# Point mutations in a minibinder directed against NusB

The target was the transcription antitermination protein NusB from Kordiimonadales, a member of a family that helps bacterial RNA polymerase read through termination signals. The site addressed was a largely helical surface, where nonpolar side chains lay among charged and polar ones, together with the neighbouring loops. All structures and effects on binding described here were computed rather than measured, and they may be mistaken.

Target sequence: MAQKNKSGGARSAARLAAVQATYQLLMSEEPNAVLTIDEYKKHRLGKEIEGIEFAKADEKLFSDVVEGTWNRAEELNSLIGSSLKDGWSTDRLEKLIHAILLTGAYELSARPDVPTAVIITEYVDVTHAFCERQEASFVNGVLDKIGKTVRS

Starting design, a minibinder of 72 residues: ENEMERLVKEFRKLHKQHKKAEKDGDDDEADKLKRKAAKTAFYIDAADMSGKEPLEDPEVLRLVHEYLAAAI

Predicted structure:
Amino acid sequence: MAQKNKSGGARSAARLAAVQATYQLLMSEEPNAVLTIDEYKKHRLGKEIEGIEFAKADEKLFSDVVEGTWNRAEELNSLIGSSLKDGWSTDRLEKLIHAILLTGAYELSARPDVPTAVIITEYVDVTHAFCERQEASFVNGVLDKIGKTVRS
Amino acid sequence: ENEMERLVKEFRKLHKQHKKAEKDGDDDEADKLKRKAAKTAFYIDAADMSGKEPLEDPEVLRLVHEYLAAAI
């Protein structure tokens, strides 16, 4: 993600942190979103990791996305599953990709005042940071289908 | 060897390879290695936050966060 201005980094940082927290919940034997959110607020949503040119992670966006994603995970997995090829299930997704899709699907479903293109671009950018072009194209396609389903 | 030790070992290798590719001007390889290092950093950070096997090396932790910050 290229940020030429000092604004906007707080939301992108919140979204990356939300993907991380969701990943942690997916890997947990006894997931607890409230405790995970609290841990991230205390120890990760730091303000000086990126220097004075970036804002702190947007804590309200972070908390909303993680809690909302996890509380609605069954619904969100159903949306994601409907966008996959026949015979695929969400539990066969790489956990990082699964976390990205869950958080992206949540925002598309629950935050109608954020434009669809903005949501998709943000989560595709997260995917590009960690994965190859094929994974990013996959994330783009799934989130595009979900957006058309829930925002029509 | 526990999972955090494995992740840190791999992360150090990827970081070294990434920096070498940058120095050599091999932009495609440097980009690929940067993504791999960032992905390993993502896993290290999540494991650290879980509290089961916290990362105690502050230099590695700083590098992990640098990769994650650069990802955004």

In the starting model, the binder's second helix lay across target residues Val19, Gln20, Tyr23, Leu96 and Phe130. Binder residues Arg35 and Lys39 formed salt bridges with the target's Glu132 and Glu94, respectively, while Asp45 and Asp48 paired with the target's Arg44. The third helix reached the target's Phe130 and its loop residue Ile49. Each variant carried one mutation in the binder and was compared with the parent, meaning the best design up to that point.

## Valine in place of Phe42

Valine in place of Phe42, in the second helix, was expected to reduce affinity. The phenylalanine ring had nestled among target residues Val19, Gln20, Tyr23, Leu96 and Phe130, whereas valine reached only Phe130. Binder residue Leu68 also lost its contact with Phe130. The small, branched side chain probably left this mostly hydrophobic pocket underfilled.

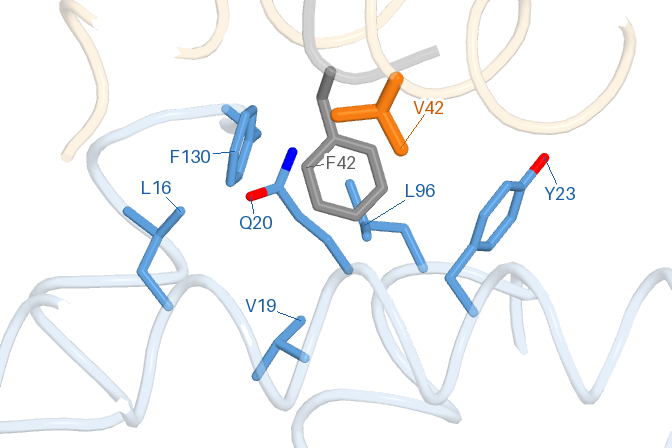
Valine (orange) in place of Phe42 (gray), with target residues Leu16, Val19, Gln20, Tyr23, Leu96 and Phe130 in blue. Here and below, any dashes link polar atoms that lie close in one sampled model; the text goes by what most predictions agree on, which may be fewer bonds.

## Arginine in place of Lys39

With arginine in place of Lys39, the variant performed about as well as the parent in silico. Arginine preserved the salt bridge to the target's Glu94 and the contacts with Leu96 and Phe130, and it added a salt bridge to Glu135. Either long, cationic side chain seemed to suit the position, but the extra ion pair brought no evident gain, and lysine was retained.

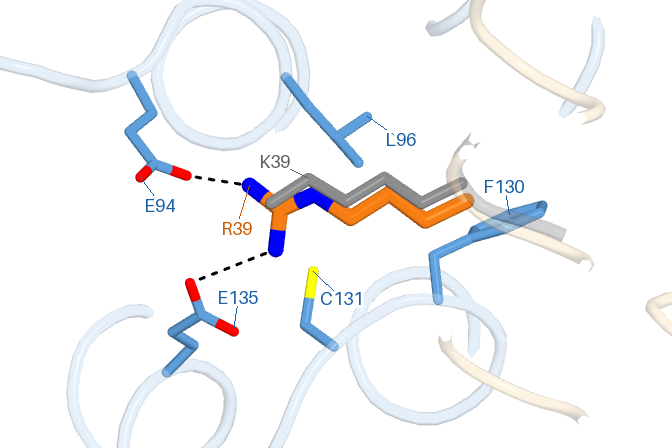
Arginine in place of Lys39, with target residues Glu94, Leu96, Phe130 and Glu135.

## Asparagine in place of His65

Asparagine in place of His65, in the third helix, left predicted affinity essentially unchanged. Histidine had rested against the target's Ile49, while asparagine only grazed Ile49 and Lys47. That this loosening went unpenalized suggested that the histidine had contributed little.

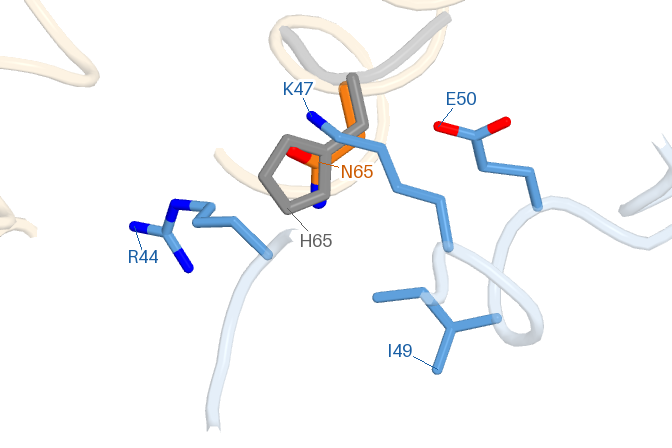
Asparagine in place of His65, near target residues Arg44, Lys47, Ile49 and Glu50.

## Aspartate in place of Tyr43

The variant with aspartate in place of Tyr43 underperformed in silico. Tyrosine had lain against the target's Tyr23 and hydrogen-bonded to Glu94; aspartate offered only a hydrogen bond to Tyr23. The salt bridge from binder Lys39 to Glu94 also disappeared, although binder Arg62 gained a contact with the target's Glu50. Removing the ring and bringing a negative charge near Glu94 plausibly both contributed.

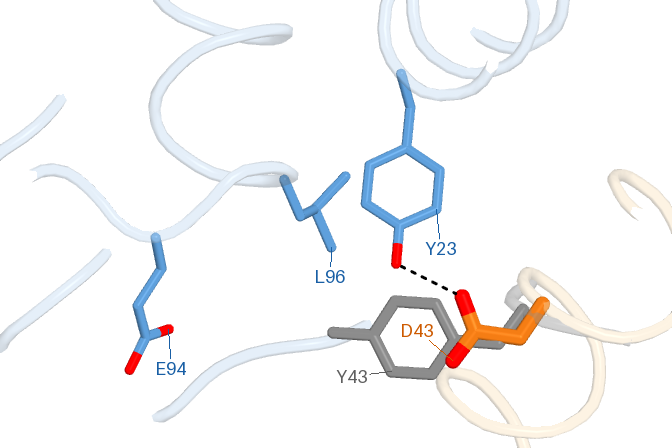
Aspartate in place of Tyr43, with target residues Tyr23, Glu94 and Leu96.

## Lysine in place of Ala71

Reduced affinity was predicted for lysine in place of Ala71, near the binder's C terminus. Alanine had touched the target's Phe130, and lysine touched both Phe130 and Ala129. The contacts alone therefore did not explain the loss, although a long, charged side chain may have been costly to accommodate against these nonpolar residues.

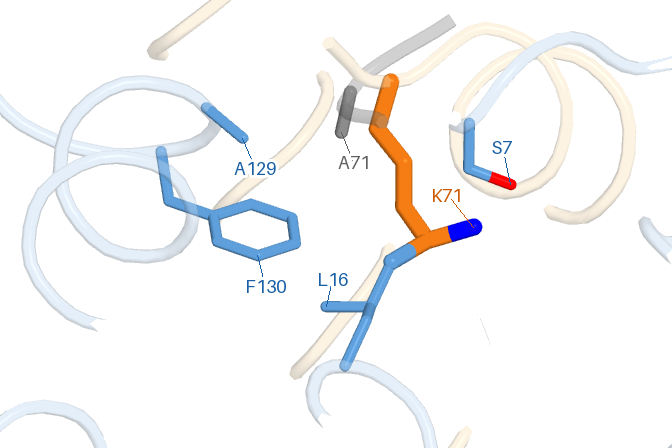
Lysine in place of Ala71, with target residues Leu16, Ala129 and Phe130.

## Tyrosine in place of Lys39

Tyrosine in place of Lys39 underperformed the parent by a wide margin in silico. The ring maintained contact with the target's Leu96 and Phe130 and lay against Glu94, but a neutral hydrogen bond replaced the salt bridge to that glutamate. Since arginine had been tolerated, the position appeared to need a positive charge, a flexible side chain, or both.

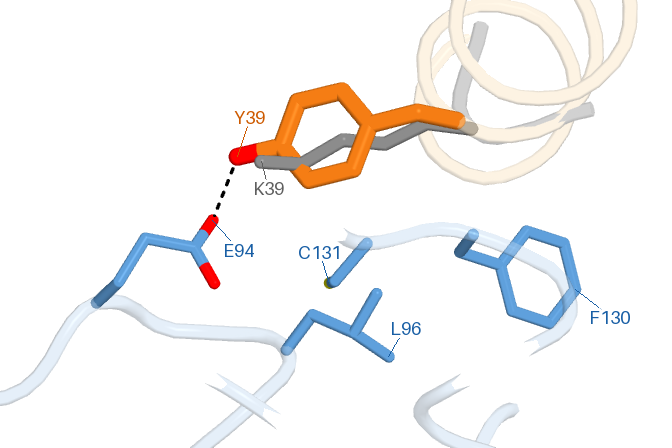
Tyrosine in place of Lys39, with target residues Glu94, Leu96, Phe130 and Cys131.

## Tyrosine in place of Phe42

Tyrosine in place of Phe42 was expected to reduce affinity greatly. The ring stayed among the target's Val19, Gln20, Leu96 and Phe130, exchanging contact with Tyr23 for contact with Leu16. New hydrogen bonds formed, including bonds to the backbone of Leu16 and Gln20, and binder residues Leu68 and Ile72 reached the target's Phe54.

These additions gave little warning of the result. One interpretation was that burying a hydroxyl group against a helix, whose backbone already had hydrogen-bond partners, cost more than it returned. Together with the valine variant, this pointed to a pocket closely matched to phenylalanine in size and polarity.

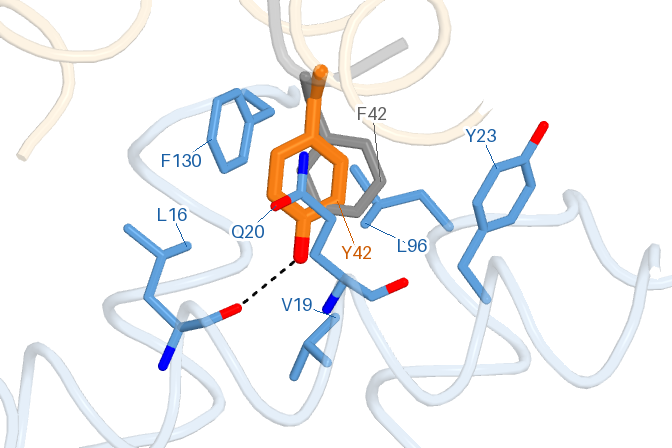
Tyrosine in place of Phe42, among target residues Leu16, Val19, Gln20, Tyr23, Leu96 and Phe130.

## Leucine in place of His65

Leucine in place of His65 outperformed the parent in silico. Whereas histidine had contacted only Ile49 of the target loop, leucine engaged Ile49, Glu50, Ile52 and Phe54, and binder Leu61 now met Glu50 as well. An aliphatic side chain presumably buried the loop's nonpolar surface in a way that neither histidine nor asparagine could. The mutation was carried forward, and this variant became the parent.

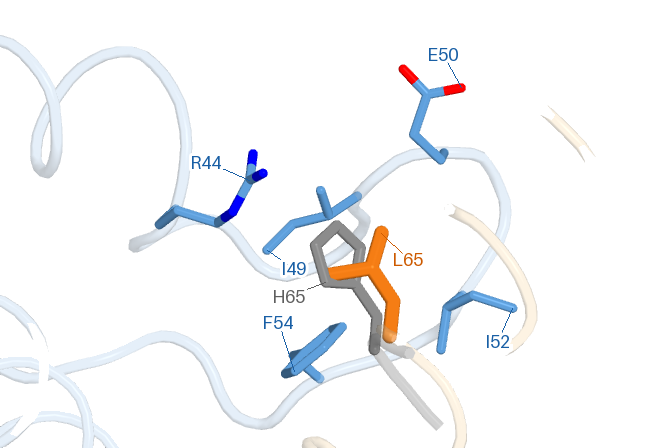
Leucine in place of His65, with target residues Ile49, Glu50, Ile52 and Phe54.

## Serine in place of Arg62

No appreciable change in affinity was predicted for serine in place of Arg62. In the new parent, arginine leaned against the target's Glu50 without forming a salt bridge; serine gave up that contact and merely brushed Ile52. This third-helix position appeared peripheral, and the mutation was not adopted.

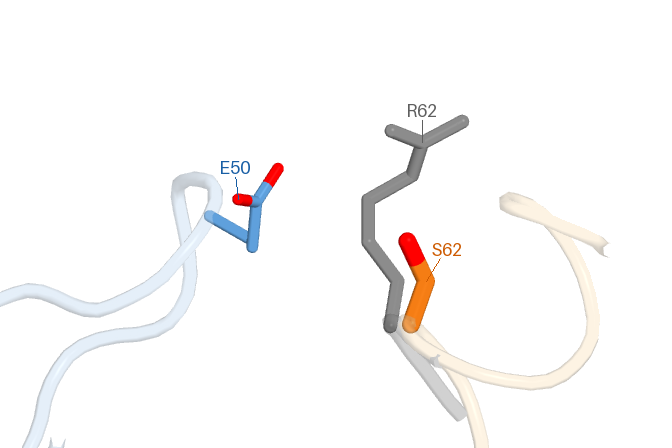
Serine in place of Arg62, near target residue Glu50.

## Glutamate in place of Leu65

Placing glutamate at the position of Leu65 was expected to reduce affinity. It formed a salt bridge with the target's Lys47 and still touched Ile49, but relinquished Glu50, Ile52 and Phe54. Elsewhere, binder residues Met49, Ser50 and Leu61 lost their respective contacts with the target's His43, Gln24 and Glu50. An ion pair seemed a poor substitute for hydrophobic coverage of the loop.

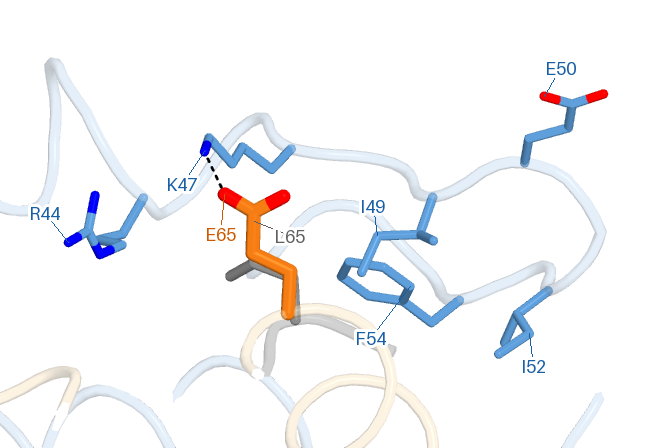
Glutamate in place of Leu65, with target residues Lys47, Ile49, Glu50, Ile52 and Phe54.

## Serine in place of Glu66

Serine in place of Glu66 roughly matched the parent in silico. Glutamate had lain alongside the target's Ile52, which the shorter serine scarcely reached. That contact was probably worth little, and the parent stayed as it was.

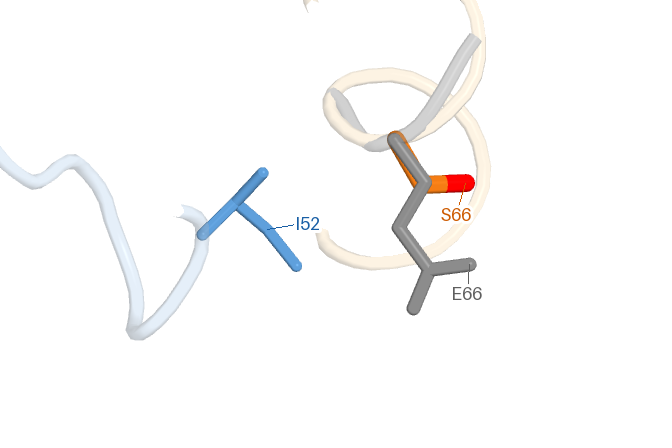
Serine in place of Glu66, beside target residue Ile52.

## Asparagine in place of Ser50

Asparagine in place of Ser50, in the binder's second helix, underperformed in silico. Serine had fitted against the target's Gln24, whereas asparagine made only glancing contact with Gln24 and Ser28. Binder Met49 also lost the target's His43, and Ile72 lost Ser12. The larger side chain may have disturbed how the helix was seated.

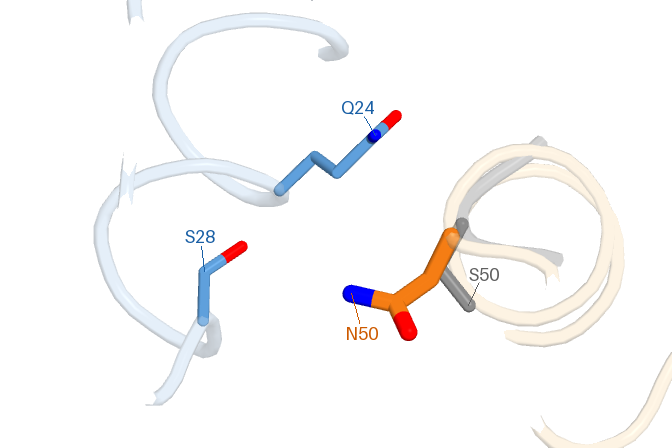
Asparagine in place of Ser50, with target residues Gln24 and Ser28.

## Leucine in place of Ile72

Predicted affinity was about the same with leucine in place of Ile72, the binder's last residue. In this parent, isoleucine touched target residues Ser12, Ala13, Leu16 and Phe54; leucine retained only Ala13 and Leu16. Either aliphatic shape apparently sufficed, and isoleucine was kept.

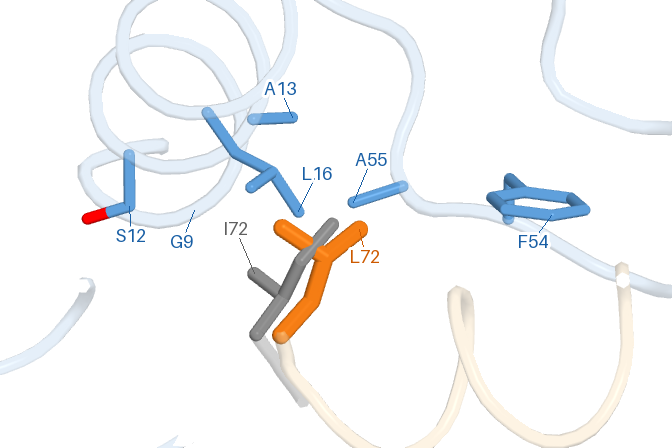
Leucine in place of Ile72, with target residues Ser12, Ala13, Leu16 and Phe54.

## Arginine in place of Lys39, alongside Leu65

Arginine in place of Lys39, now tested in the parent carrying Leu65, was again neutral in silico. As before, it retained lysine's contacts with the target's Glu94, Leu96 and Phe130 and added a salt bridge to Glu135. The added pair perhaps did little more than repay the cost of shedding water, and lysine remained.

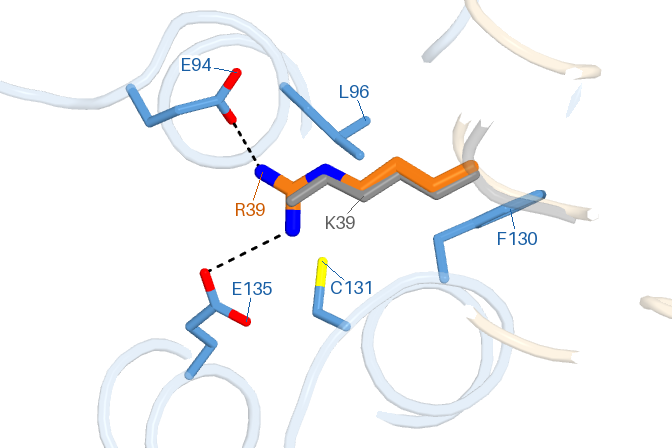
Arginine in place of Lys39, shown with target residues Glu94, Leu96, Phe130, Cys131 and Glu135.

## Asparagine in place of Met49

For asparagine in place of the binder's Met49, the expectation was reduced affinity. Methionine had stretched across target residues Glu39, Tyr40, His43 and Arg44. Asparagine hydrogen-bonded to Tyr40 and Arg44 and stayed against the latter, but no longer reached Glu39 or His43. Although polar, this patch seemed better served by a long side chain covering its rings and methylene groups than by new hydrogen bonds.

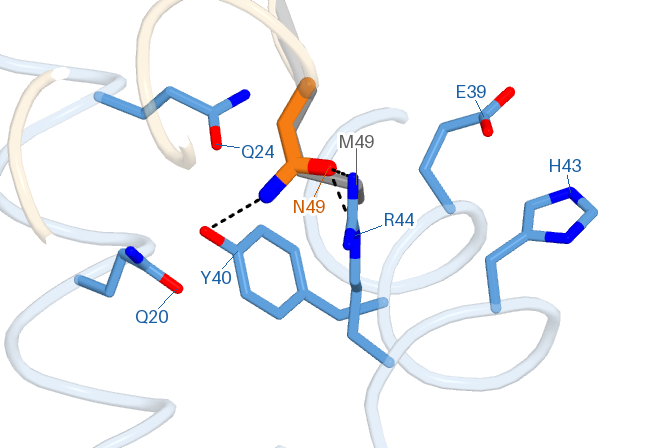
Asparagine in place of Met49, with target residues Glu39, Tyr40, His43 and Arg44.

## Glutamate in place of Asp31

Glutamate in place of Asp31 made no discernible difference in silico. Neither side chain had a persistent contact with the target, and the charge was conserved. Binder Ile72 lost its contact with the target's Ser12 at no apparent cost. The mutation was not carried forward.

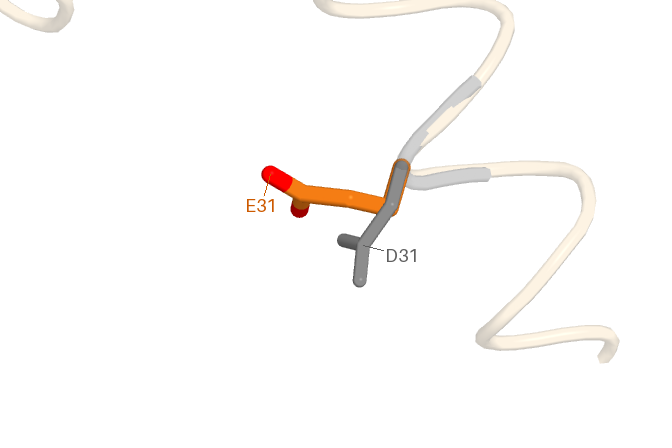
Glutamate in place of Asp31, with no target residue close enough to be drawn.

## Valine in place of Ala46

Valine in place of Ala46 was expected to enhance affinity. Alanine, one helical turn from Phe42, had touched only the target's Tyr23, while valine also reached Gln20 and Gln24. Its additional methyl groups probably filled spare room beside the central pocket. This variant replaced the parent.

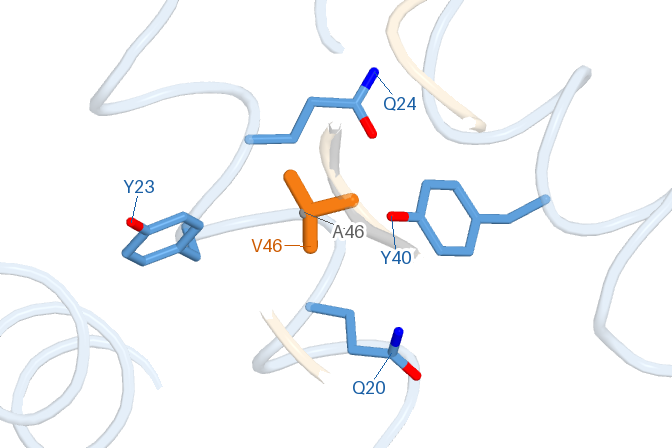
Valine in place of Ala46, with target residues Gln20, Tyr23, Gln24 and Tyr40.

## The final design and the preferences of the site

The best design overall carried leucine in place of His65 and valine in place of Ala46. It far outperformed the starting design in silico, and its interface was predicted with confidence.

Final sequence: ENEMERLVKEFRKLHKQHKKAEKDGDDDEADKLKRKAAKTAFYIDVADMSGKEPLEDPEVLRLVLEYLAAAI

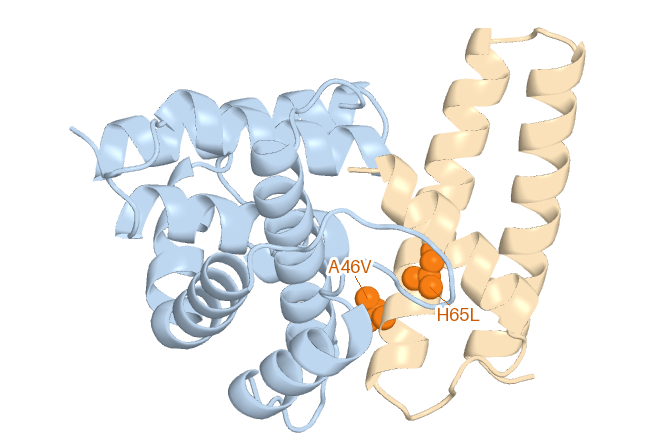
The final complex, with the target in pale blue, the binder in pale orange and the side chains that differ from the starting design as orange spheres.

The predictions favored a binder centred on phenylalanine at position 42, in the pocket formed by the target's Leu16, Val19, Gln20, Tyr23, Leu96 and Phe130. Around it, they favored tyrosine at position 43 and valine at 46 against the target's Tyr23, methionine at 49 across the Tyr40 and Arg44 patch, and leucine at 65 against the loop from Ile49 to Phe54. Position 39 suited lysine or arginine facing the target's Glu94, while positions 50 and 71 did better with their small side chains. The salt bridges of binder Arg35, Asp45 and Asp48 persisted but were never tested by mutation, and positions 31, 62, 66 and 72 tolerated the substitutions tried.

The predictions argued against shrinking Phe42 or adding a hydroxyl to it, placing tyrosine at position 39, introducing an acid at 43 or 65, and lengthening the side chains at 50 or 71. More generally, they favored close nonpolar packing and discouraged trading it for additional hydrogen bonds or salt bridges.